# Mutating a nanobody against a fungal endoribonuclease L-PSP

The surface this nanobody covers on its target, endoribonuclease L-PSP from Agaricomycetes, is made of helices and their adjoining loops, with charged and polar side chains set around a small hydrophobic patch. Every structure and binding outcome here is a computed prediction, with no experimental measurement behind it.

Target sequence: MASVQKINSDENPKHTHILSHATKVPGLIFLSGQTPVGQDGKVVAGGIKEHTAQCITNLGNVLKAAGSSWENVVKVNVYLKNMDDFGSMNEVYEKLLPAPKPARTCIQAAKLPNDVDVEIEAIAAY

Starting nanobody: EVQLVESGGGTVQPGGSLRLSCEVSGTSFRLIGMGWDRQAPGKQRELVATITENDTLRYADSVKGRFAISRDKDKNTVYLEMNNLKPEDTAVYYCDVIVILRSPGKLVDSWGQGTQVTVSS

Here is the predicted structure of the unmutated complex.
């Protein structure tokens, strides 16, 4: 029987009726996308820079709960409401993630949950 | 804008210890990253240690096991405990922070003036 763990961080809002914050298999952790919500489930104040920082914090909380860290992340997907935010998002992303950076894809999505301006997901080793 | 007040530098003998501190103050802000860089004469500035708002720690390989970064969330203060100091640790140490100012939601990098650490044989 394959080893699969379902992981949720108490530091993030849970939606366990539809997803776990992460699933962990031998060698890899798959993290659900995080929108820029605080612990109360509401989008935090500010613009794309504060929202990017919050997504990164939310993923960090899940990485910790899963026994990993940002330095073990192997792939990131960034979804933007508007690609005009690419530069501002990158400014925060560059400063907050450890070097060397993981592989990344960034695309503009037609619509994100709750019409947010950014969502970020990750895959990590451990 | 935010202001950084660094303290704790000085001169010690090899094997000695120092504790640096950096207090961050200012108008309504969210402190998302903080840490220490250093610059020795004639060398490029290098990262020493960082701590994030979710307590993720990172250290340069050259200081692992000897230095410890920590913070006091209530005082917006970051500390660097430096043990078993070596002559090659001699440098100006800079506190650095990444904050988001809540009005207008602007991300700001800020660095302190630096504090000298000298390890002399």
């Amino acid at each position: 029987m394959a080893s699969v763990q379902k992981i949720n961080s108490d530091e993030n809002p849970k939606h366990t009726h539809i997803l776990s914050h992460a699933t962990k298999v031998p060698g890899l952790i798959f993290l659900s996308g995080q929108t820029p919500v605080g612990q109360d489930g509401k989008v935090v104040a500010g613009g794309i820079k504060e929202h990017t920082a919050q997504c990164i914090t939310n993923l960090g909380n899940v990485l910790k709960a899963a026994g990993s860290s940002w330095e073990n992340v192997v792939k990131v997907n960034v979804y933007l409401k508007n690609m005009d935010d690419f530069g501002s998002m990158n400014e925060v992303y560059e400063k907050l993630l450890p070097a060397p950076k993981p592989a990344r894809t960034c695309i503009q999505a037609a619509k994100l949950p709750n019409d947010v301006d950014v969502e970020i997901e990750a895959i990590a080793a451990y | 804008e935010v202001q950084l007040v660094e303290s704790g530098g000085g001169t010690v003998q090899p094997g000695g210890s120092l504790r640096l501190s950096c207090e961050v103050s200012g108008t309504s802000f969210r402190l998302i990253g903080m840490g220490w860089d250093r610059q020795a004469p004639g060398k490029q500035r290098e990262l020493v240690a960082t701590i994030t708002e979710n307590d993720t720690l990172r250290y340069a390989d050259s200081v692992k096991g000897r230095f410890a970064i920590s913070r006091d969330k209530d005082k917006n203060t970051v500390y660097l405990e430096m043990n078993n100091l070596k002559p090659e640790d001699t440098a100006v140490y800079y506190c650095d922070v990444i904050v988001i100012l809540r009005s207008p939601g602007k991300l700001v990098d800020s660095w302190g003036q630096g504090t000298q650490v000298t390890v002399s044989s």

Residues are numbered sequentially along each chain, not by an antibody scheme. At the start, the binder's CDR1 meets target Q54 and L96, CDR2 meets T57, G60, K64 and P98, and CDR3 meets E50, V92, K95 and L96. Each candidate is built on the current lead, initially this starting nanobody, and compared with it.

## E to P at position 53, I to L at position 100

According to the structural model, these mutations greatly decrease binding. In the lead, E53 in CDR2 hydrogen-bonds to and rests against target T57, while I100 in CDR3 leans on target E50. The candidate cannot be placed reliably on the target. Proline removes a hydrogen-bonding side chain and constrains the backbone, a plausible cause, although leucine may share the blame.

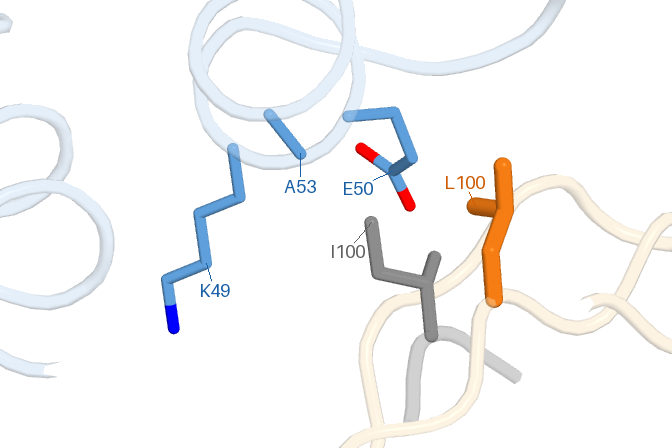
I to L at binder position 100 near target K49, E50 and A53, with the old side chain gray, the new one orange and target residues blue. Each close-up shows one of several predicted models, with close polar atoms joined by dashes; some don't hold up in repeat predictions, and the text doesn't count them.

## D to P at position 109

If proline replaces this CDR3 aspartate, binding is likely to be much poorer. Binder D109 lies against target K95 and forms a salt bridge with it; with proline, no dependable pose emerges. The mutation removes both a charge and a backbone NH, so either the lost bridge or a distorted loop could be responsible.

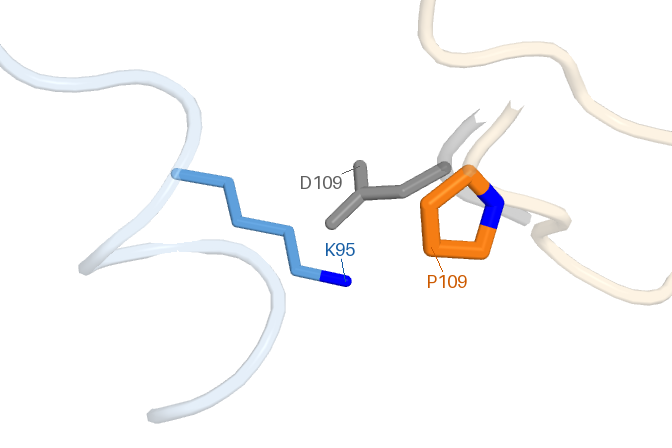
D to P at binder position 109 near target K95, with the candidate laid onto the earlier design's pose.

## L to I at position 107, D to S at position 109

In silico, this variant's affinity declines sharply relative to the current lead. Binder L107, in CDR3, normally sits against target V92, and D109 pairs with target K95, but the candidate's placement is uncertain. Isoleucine branches closer to the backbone and serine is uncharged, so both contacts may suffer.

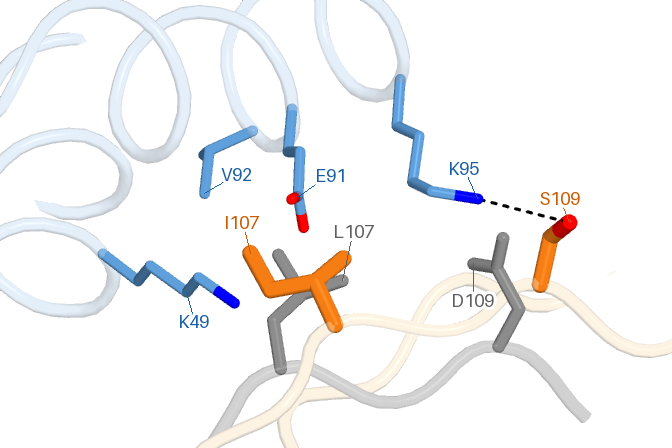
L to I at binder position 107 and D to S at position 109, with target K49, E91, V92 and K95.

## N to R at position 54, L to I at position 107

The model predicts a large loss of binding from this pair. Binder N54, in CDR2, hydrogen-bonds to the backbone of target T57, lies over G60 and uses its own backbone to bond with K64. No convincing complex forms. A long, charged arginine may fit poorly so close to the helix, but isoleucine could again be disturbing the contact with target V92.

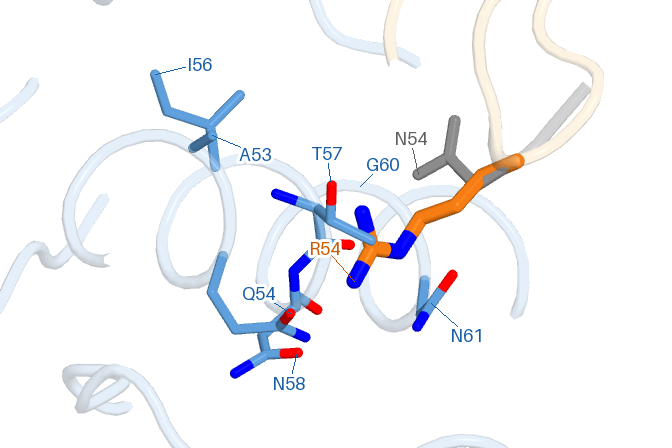
N to R at binder position 54 near target T57, G60 and N61, with the candidate laid onto the earlier design's pose.

## R to Y at position 58, I to F at position 98

With these mutations, binding is likely to be comparable to the lead's. In CDR2, R58 touches target P98, and tyrosine extends that contact to A99. In CDR3, I98 touches target K95 and L96, and phenylalanine also reaches V92. Binder D96 gains a salt bridge with target K95. Both rings find room, yet the extra contacts bring no net predicted benefit, and the lead is unchanged.

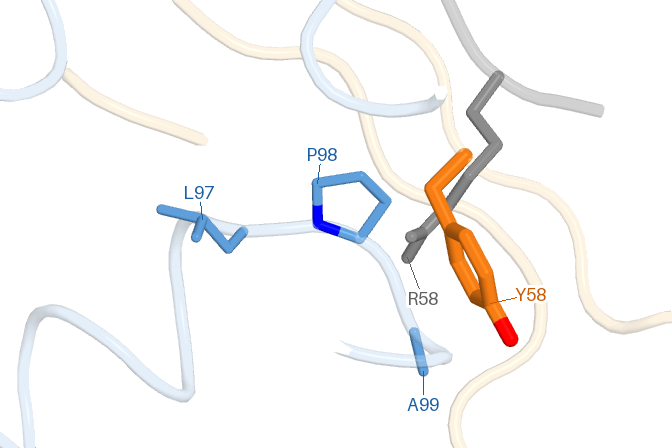
R to Y at binder position 58, with target L97, P98 and A99.

## L to V at position 107, D to H at position 109

The variant's computed affinity falls far below the current lead's. The binder's contacts with target V92 and K95 give way to an unresolved pose. Valine may be too short to reach V92, and histidine offers K95 no negative charge; their effects cannot be separated.

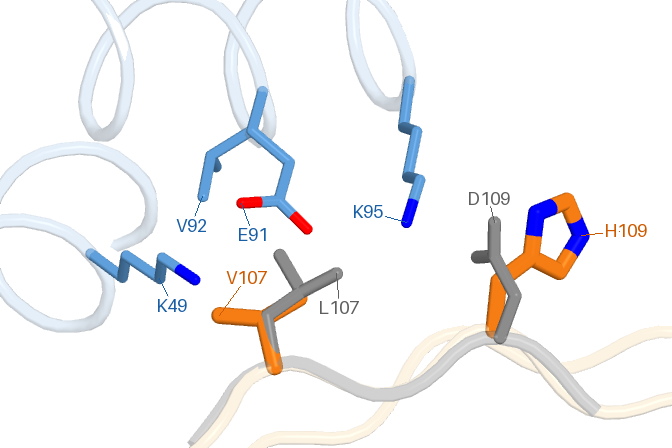
L to V at binder position 107 and D to H at position 109, with target K49, E91, V92 and K95.

## D to T at position 109

According to the structural model, threonine here leaves binding essentially unaffected. Binder T109 only grazes target K95, so the salt bridge appears dispensable. This suggests that proline's problem is the backbone, and casts suspicion on position 107 in the serine and histidine candidates. The lead keeps D109.

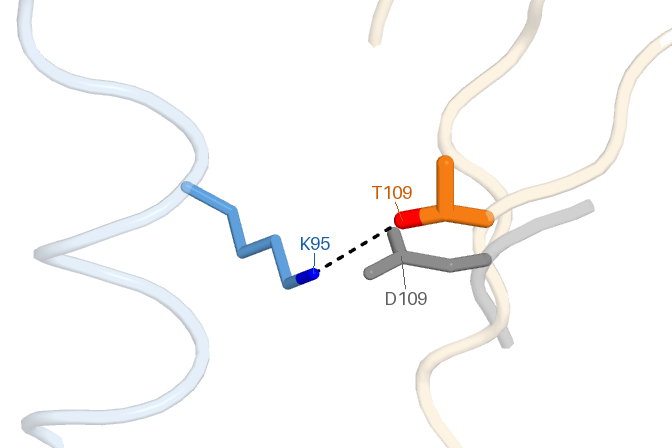
D to T at binder position 109 beside target K95.

## R to Q at position 30

If glutamine takes this CDR1 position, binding is likely to be poorer. Binder R30 hydrogen-bonds to target Q54, whereas the candidate has no well-defined pose. Glutamine can also donate hydrogen bonds, so arginine's reach or positive charge probably matters.

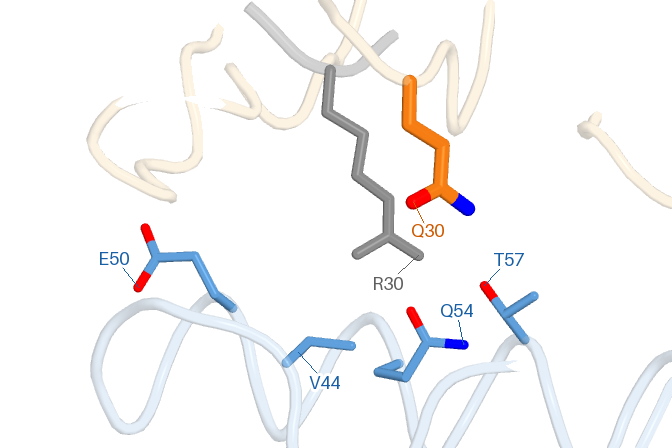
R to Q at binder position 30, with target V44, E50, Q54 and T57.

## R to G at position 30, G to T at position 105

In silico, affinity drops steeply against the current lead. Glycine removes the side chain that bonds to target Q54, and the model cannot settle on a complex. That fits the glutamine result. Binder G105 has no consistent target contact, but threonine there could also restrict the shape of CDR3.

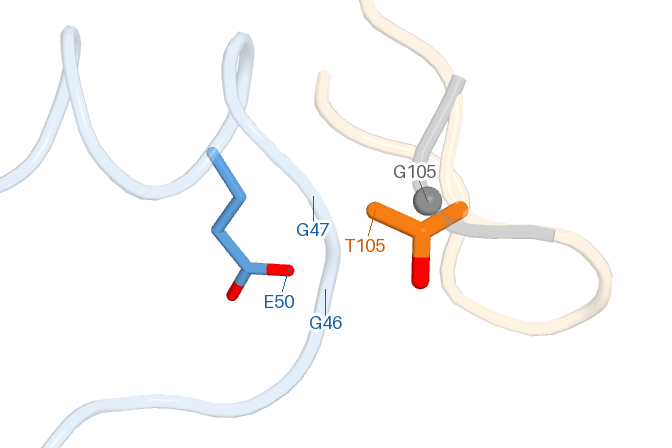
G to T at binder position 105 near target G46, G47 and E50, with the candidate laid onto the earlier design's pose.

## E to S at position 53, N to G at position 54

These CDR2 mutations greatly reduce modelled binding. Both original side chains hydrogen-bond to target T57, and N54 also covers G60. With the smaller residues, no trustworthy pose remains, probably because too little of the loop reaches the helix.

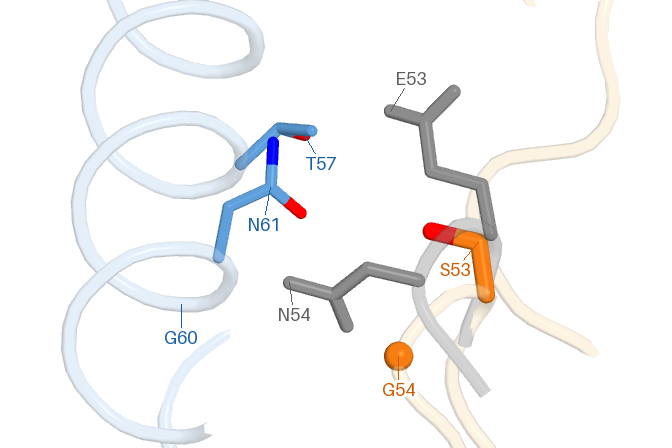
E to S at binder position 53 and N to G at position 54, with target T57, G60 and N61.

## G to R at position 33

With arginine at this CDR1 position, binding is likely to be better. Binder G33 makes no lasting target contact, while R33 just brushes target K95. So light a touch, between like-charged residues, does not explain the gain. The candidate becomes the current lead.

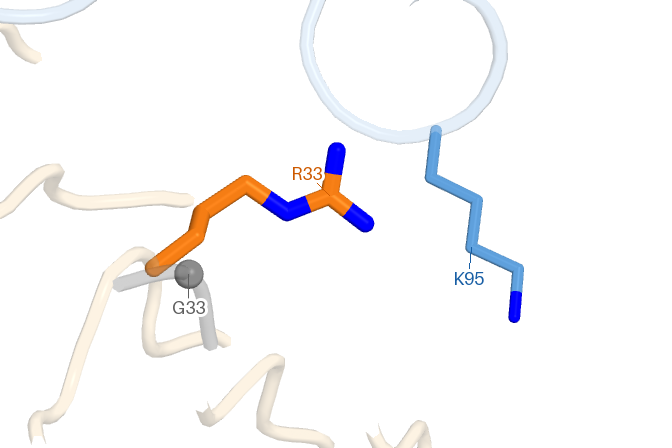
G to R at binder position 33 beside target K95.

## I to L at position 32, N to F at position 54

In silico, affinity improves greatly over the current lead. In CDR1, L32 rests on target L96 just as I32 does. Binder N54, which in this lead hydrogen-bonds with target T57, N61 and K64, gives way to a ring lying across T57, G60 and N61. Binder T56 also gains a hydrogen bond to target E71 and contacts with E71 and P98.

Because G60 has no side chain, it plausibly leaves a shallow spot on the helix that suits a flat ring. Neither mutation is tested alone, however, and both are carried forward.

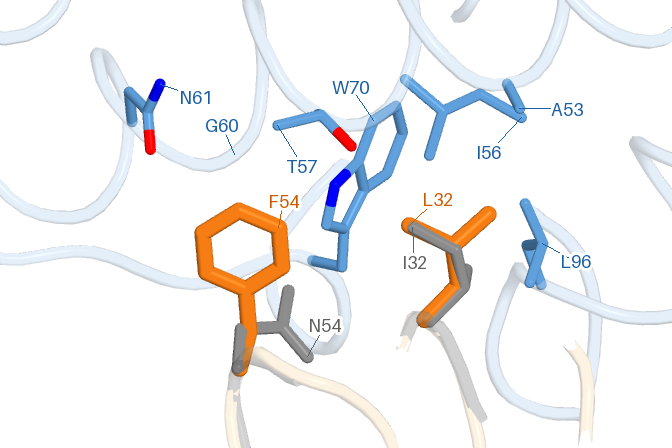
I to L at binder position 32 and N to F at position 54 near target T57, G60, N61 and L96, with the old binder laid onto the new pose.

## T to S at position 52, F to L at position 54

According to the structural model, this CDR2 pair sharply decreases binding. In the lead, T52 skims target L96 and F54 covers T57, G60 and N61; the candidate has no reliable placement. Leucine stays hydrophobic but lacks a flat face, hinting that shape matters, though the methyl group lost at position 52 may count too.

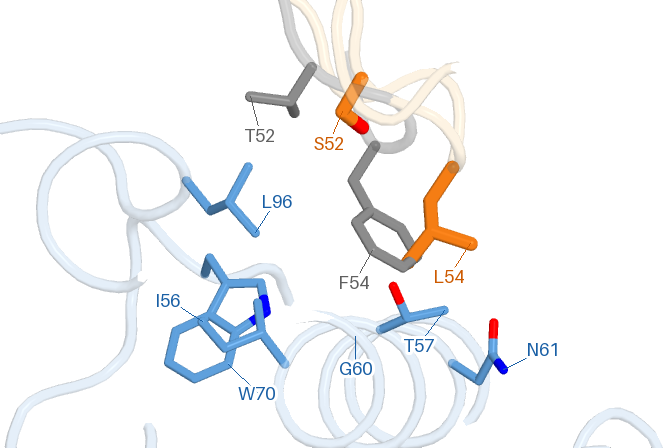
T to S at binder position 52 and F to L at position 54, with target T57, G60, N61 and L96.

## D to P at position 55, P to N at position 104

If both mutations are made, binding is likely to be much poorer. Binder D55 in CDR2 and P104 in CDR3 lightly touch target E71 and A45, respectively, and neither replacement holds a contact. The pose shifts: binder R30 gains a salt bridge with target E50 and lies against E50 and Q54, but F54 leaves target N61, and T56 loses its bond to E71 and its contact with P98. Moving prolines in and out may reshape the loops, at a cost the new bridge does not repay.

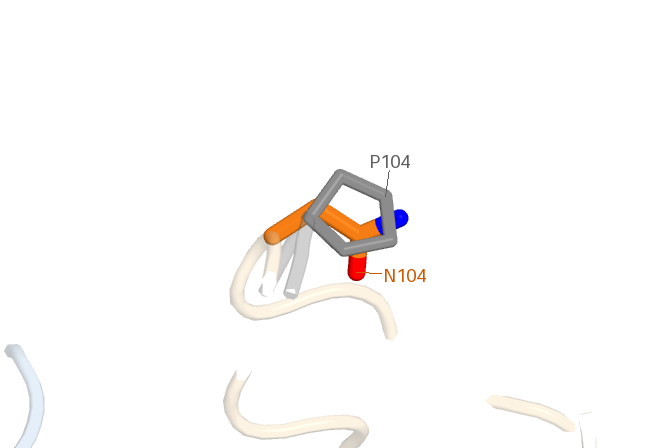
P to N at binder position 104, with the old binder laid onto the new pose and no target residue close enough to be drawn.

## L to F at position 32, T to I at position 52

Computed affinity declines heavily relative to the current lead. Both original binder residues face target L96, L32 firmly and T52 lightly. Enlarging them together leaves the pose undetermined, possibly through crowding around L96.

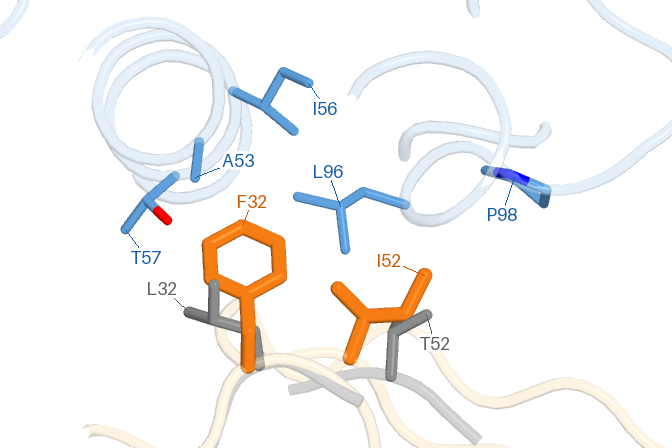
L to F at binder position 32 and T to I at position 52, with target A53, I56, T57, L96 and P98.

## F to Y at position 54, I to P at position 98

The model has these mutations weakening binding severely. The lead sets F54 against the target helix and I98 against target K95, but the candidate yields no credible complex. Tyrosine's hydroxyl may not fit, or proline may deform CDR3, so this is no verdict on tyrosine alone.

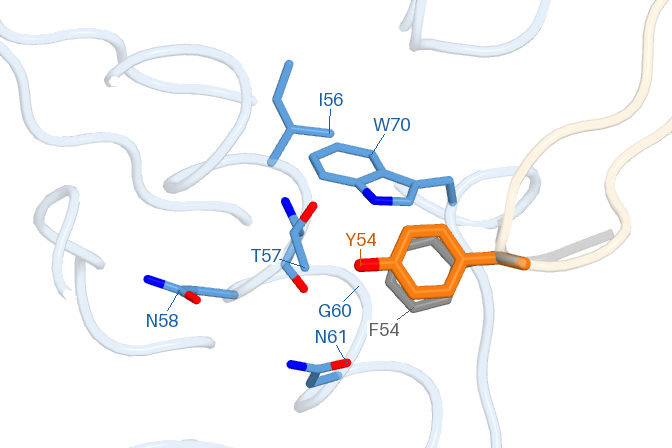
F to Y at binder position 54 near target T57, G60 and N61, with the candidate laid onto the earlier design's pose.

## P to R at position 104

With arginine here, binding is likely to be comparable. Binder P104 has only a glancing contact with target A45, and R104 has no persistent one. The position seems peripheral, which points toward proline at 55 as the trouble in the earlier pair, although asparagine at 104 is untested alone. The lead keeps P104.

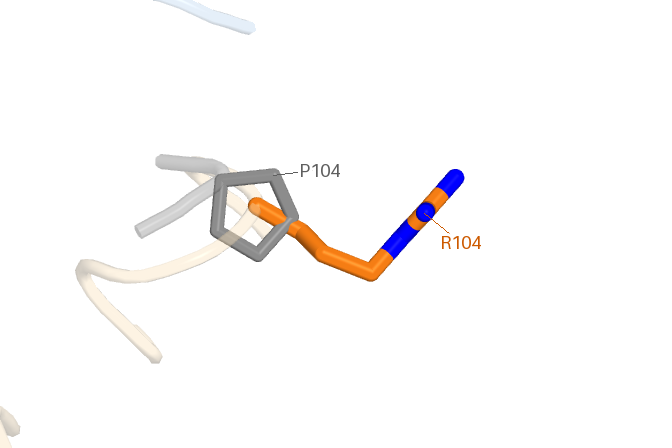
P to R at binder position 104, with no target residue close enough to be drawn.

## R to Q at position 58, L to M at position 107

In silico, this variant's affinity improves over the current lead. Binder R58 now forms a salt bridge with target E94 but sits near the like-charged K101. Glutamine instead lies against target P98 and A99 and hydrogen-bonds to the backbone of A99. Binder M107 keeps leucine's contacts with target E50 and V92, including a hydrogen bond from its backbone to E50.

Relief of charge repulsion and the new hydrogen bond may explain the gain, though methionine's flexibility could contribute. Both mutations are kept.

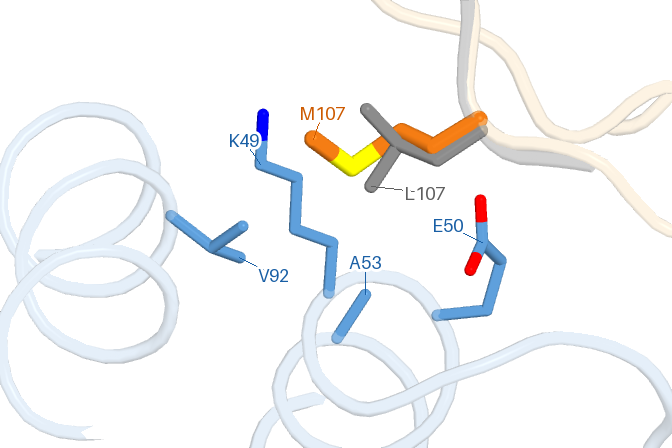
L to M at binder position 107, with target K49, E50, A53 and V92.

## The final lead

The best design overall carries L32, R33, F54, Q58 and M107. Its predicted binding is far better than the starting nanobody's, and its interface is modelled with confidence.

Final nanobody: EVQLVESGGGTVQPGGSLRLSCEVSGTSFRLLRMGWDRQAPGKQRELVATITEFDTLQYADSVKGRFAISRDKDKNTVYLEMNNLKPEDTAVYYCDVIVILRSPGKMVDSWGQGTQVTVSS

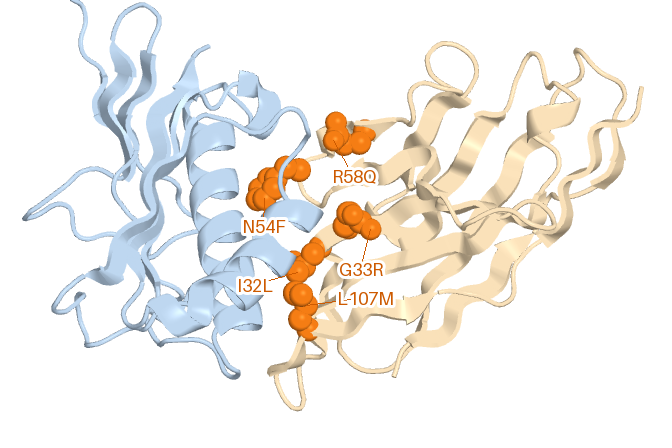
The whole final complex, with the target pale blue, the binder pale orange and side chains that differ from the start as orange spheres.

## What this target wants from a binder

Along the target helix bearing T57, the predictions favor a long hydrogen-bond donor at binder position 30, where arginine finally reaches Q54 and T57. They also favor E53 bonding to T57 and a flat, nonpolar ring at position 54 over G60 and N61.

Around target V92, K95 and L96, they favor moderately sized hydrophobic binder residues: leucine at 32, isoleucine or perhaps phenylalanine at 98, and leucine or methionine at 107. Arginine is preferred to glycine at binder position 33, and in the final complex it hydrogen-bonds to the backbone of target K95. Near target P98, neutral polar residues suit the binder, with T56 bonding to E71 and Q58 to the backbone of A99. Binder position 104 tolerates arginine, and 109 tolerates threonine despite the lost salt bridge.

The predictions argue against shortening binder R30 or placing proline at 109. With less certainty, because these mutations come only in pairs, they also disfavor proline at 53, 55 or 98, isoleucine or valine at 107, shrinking 53 and 54 together, and adding bulk at both 32 and 52.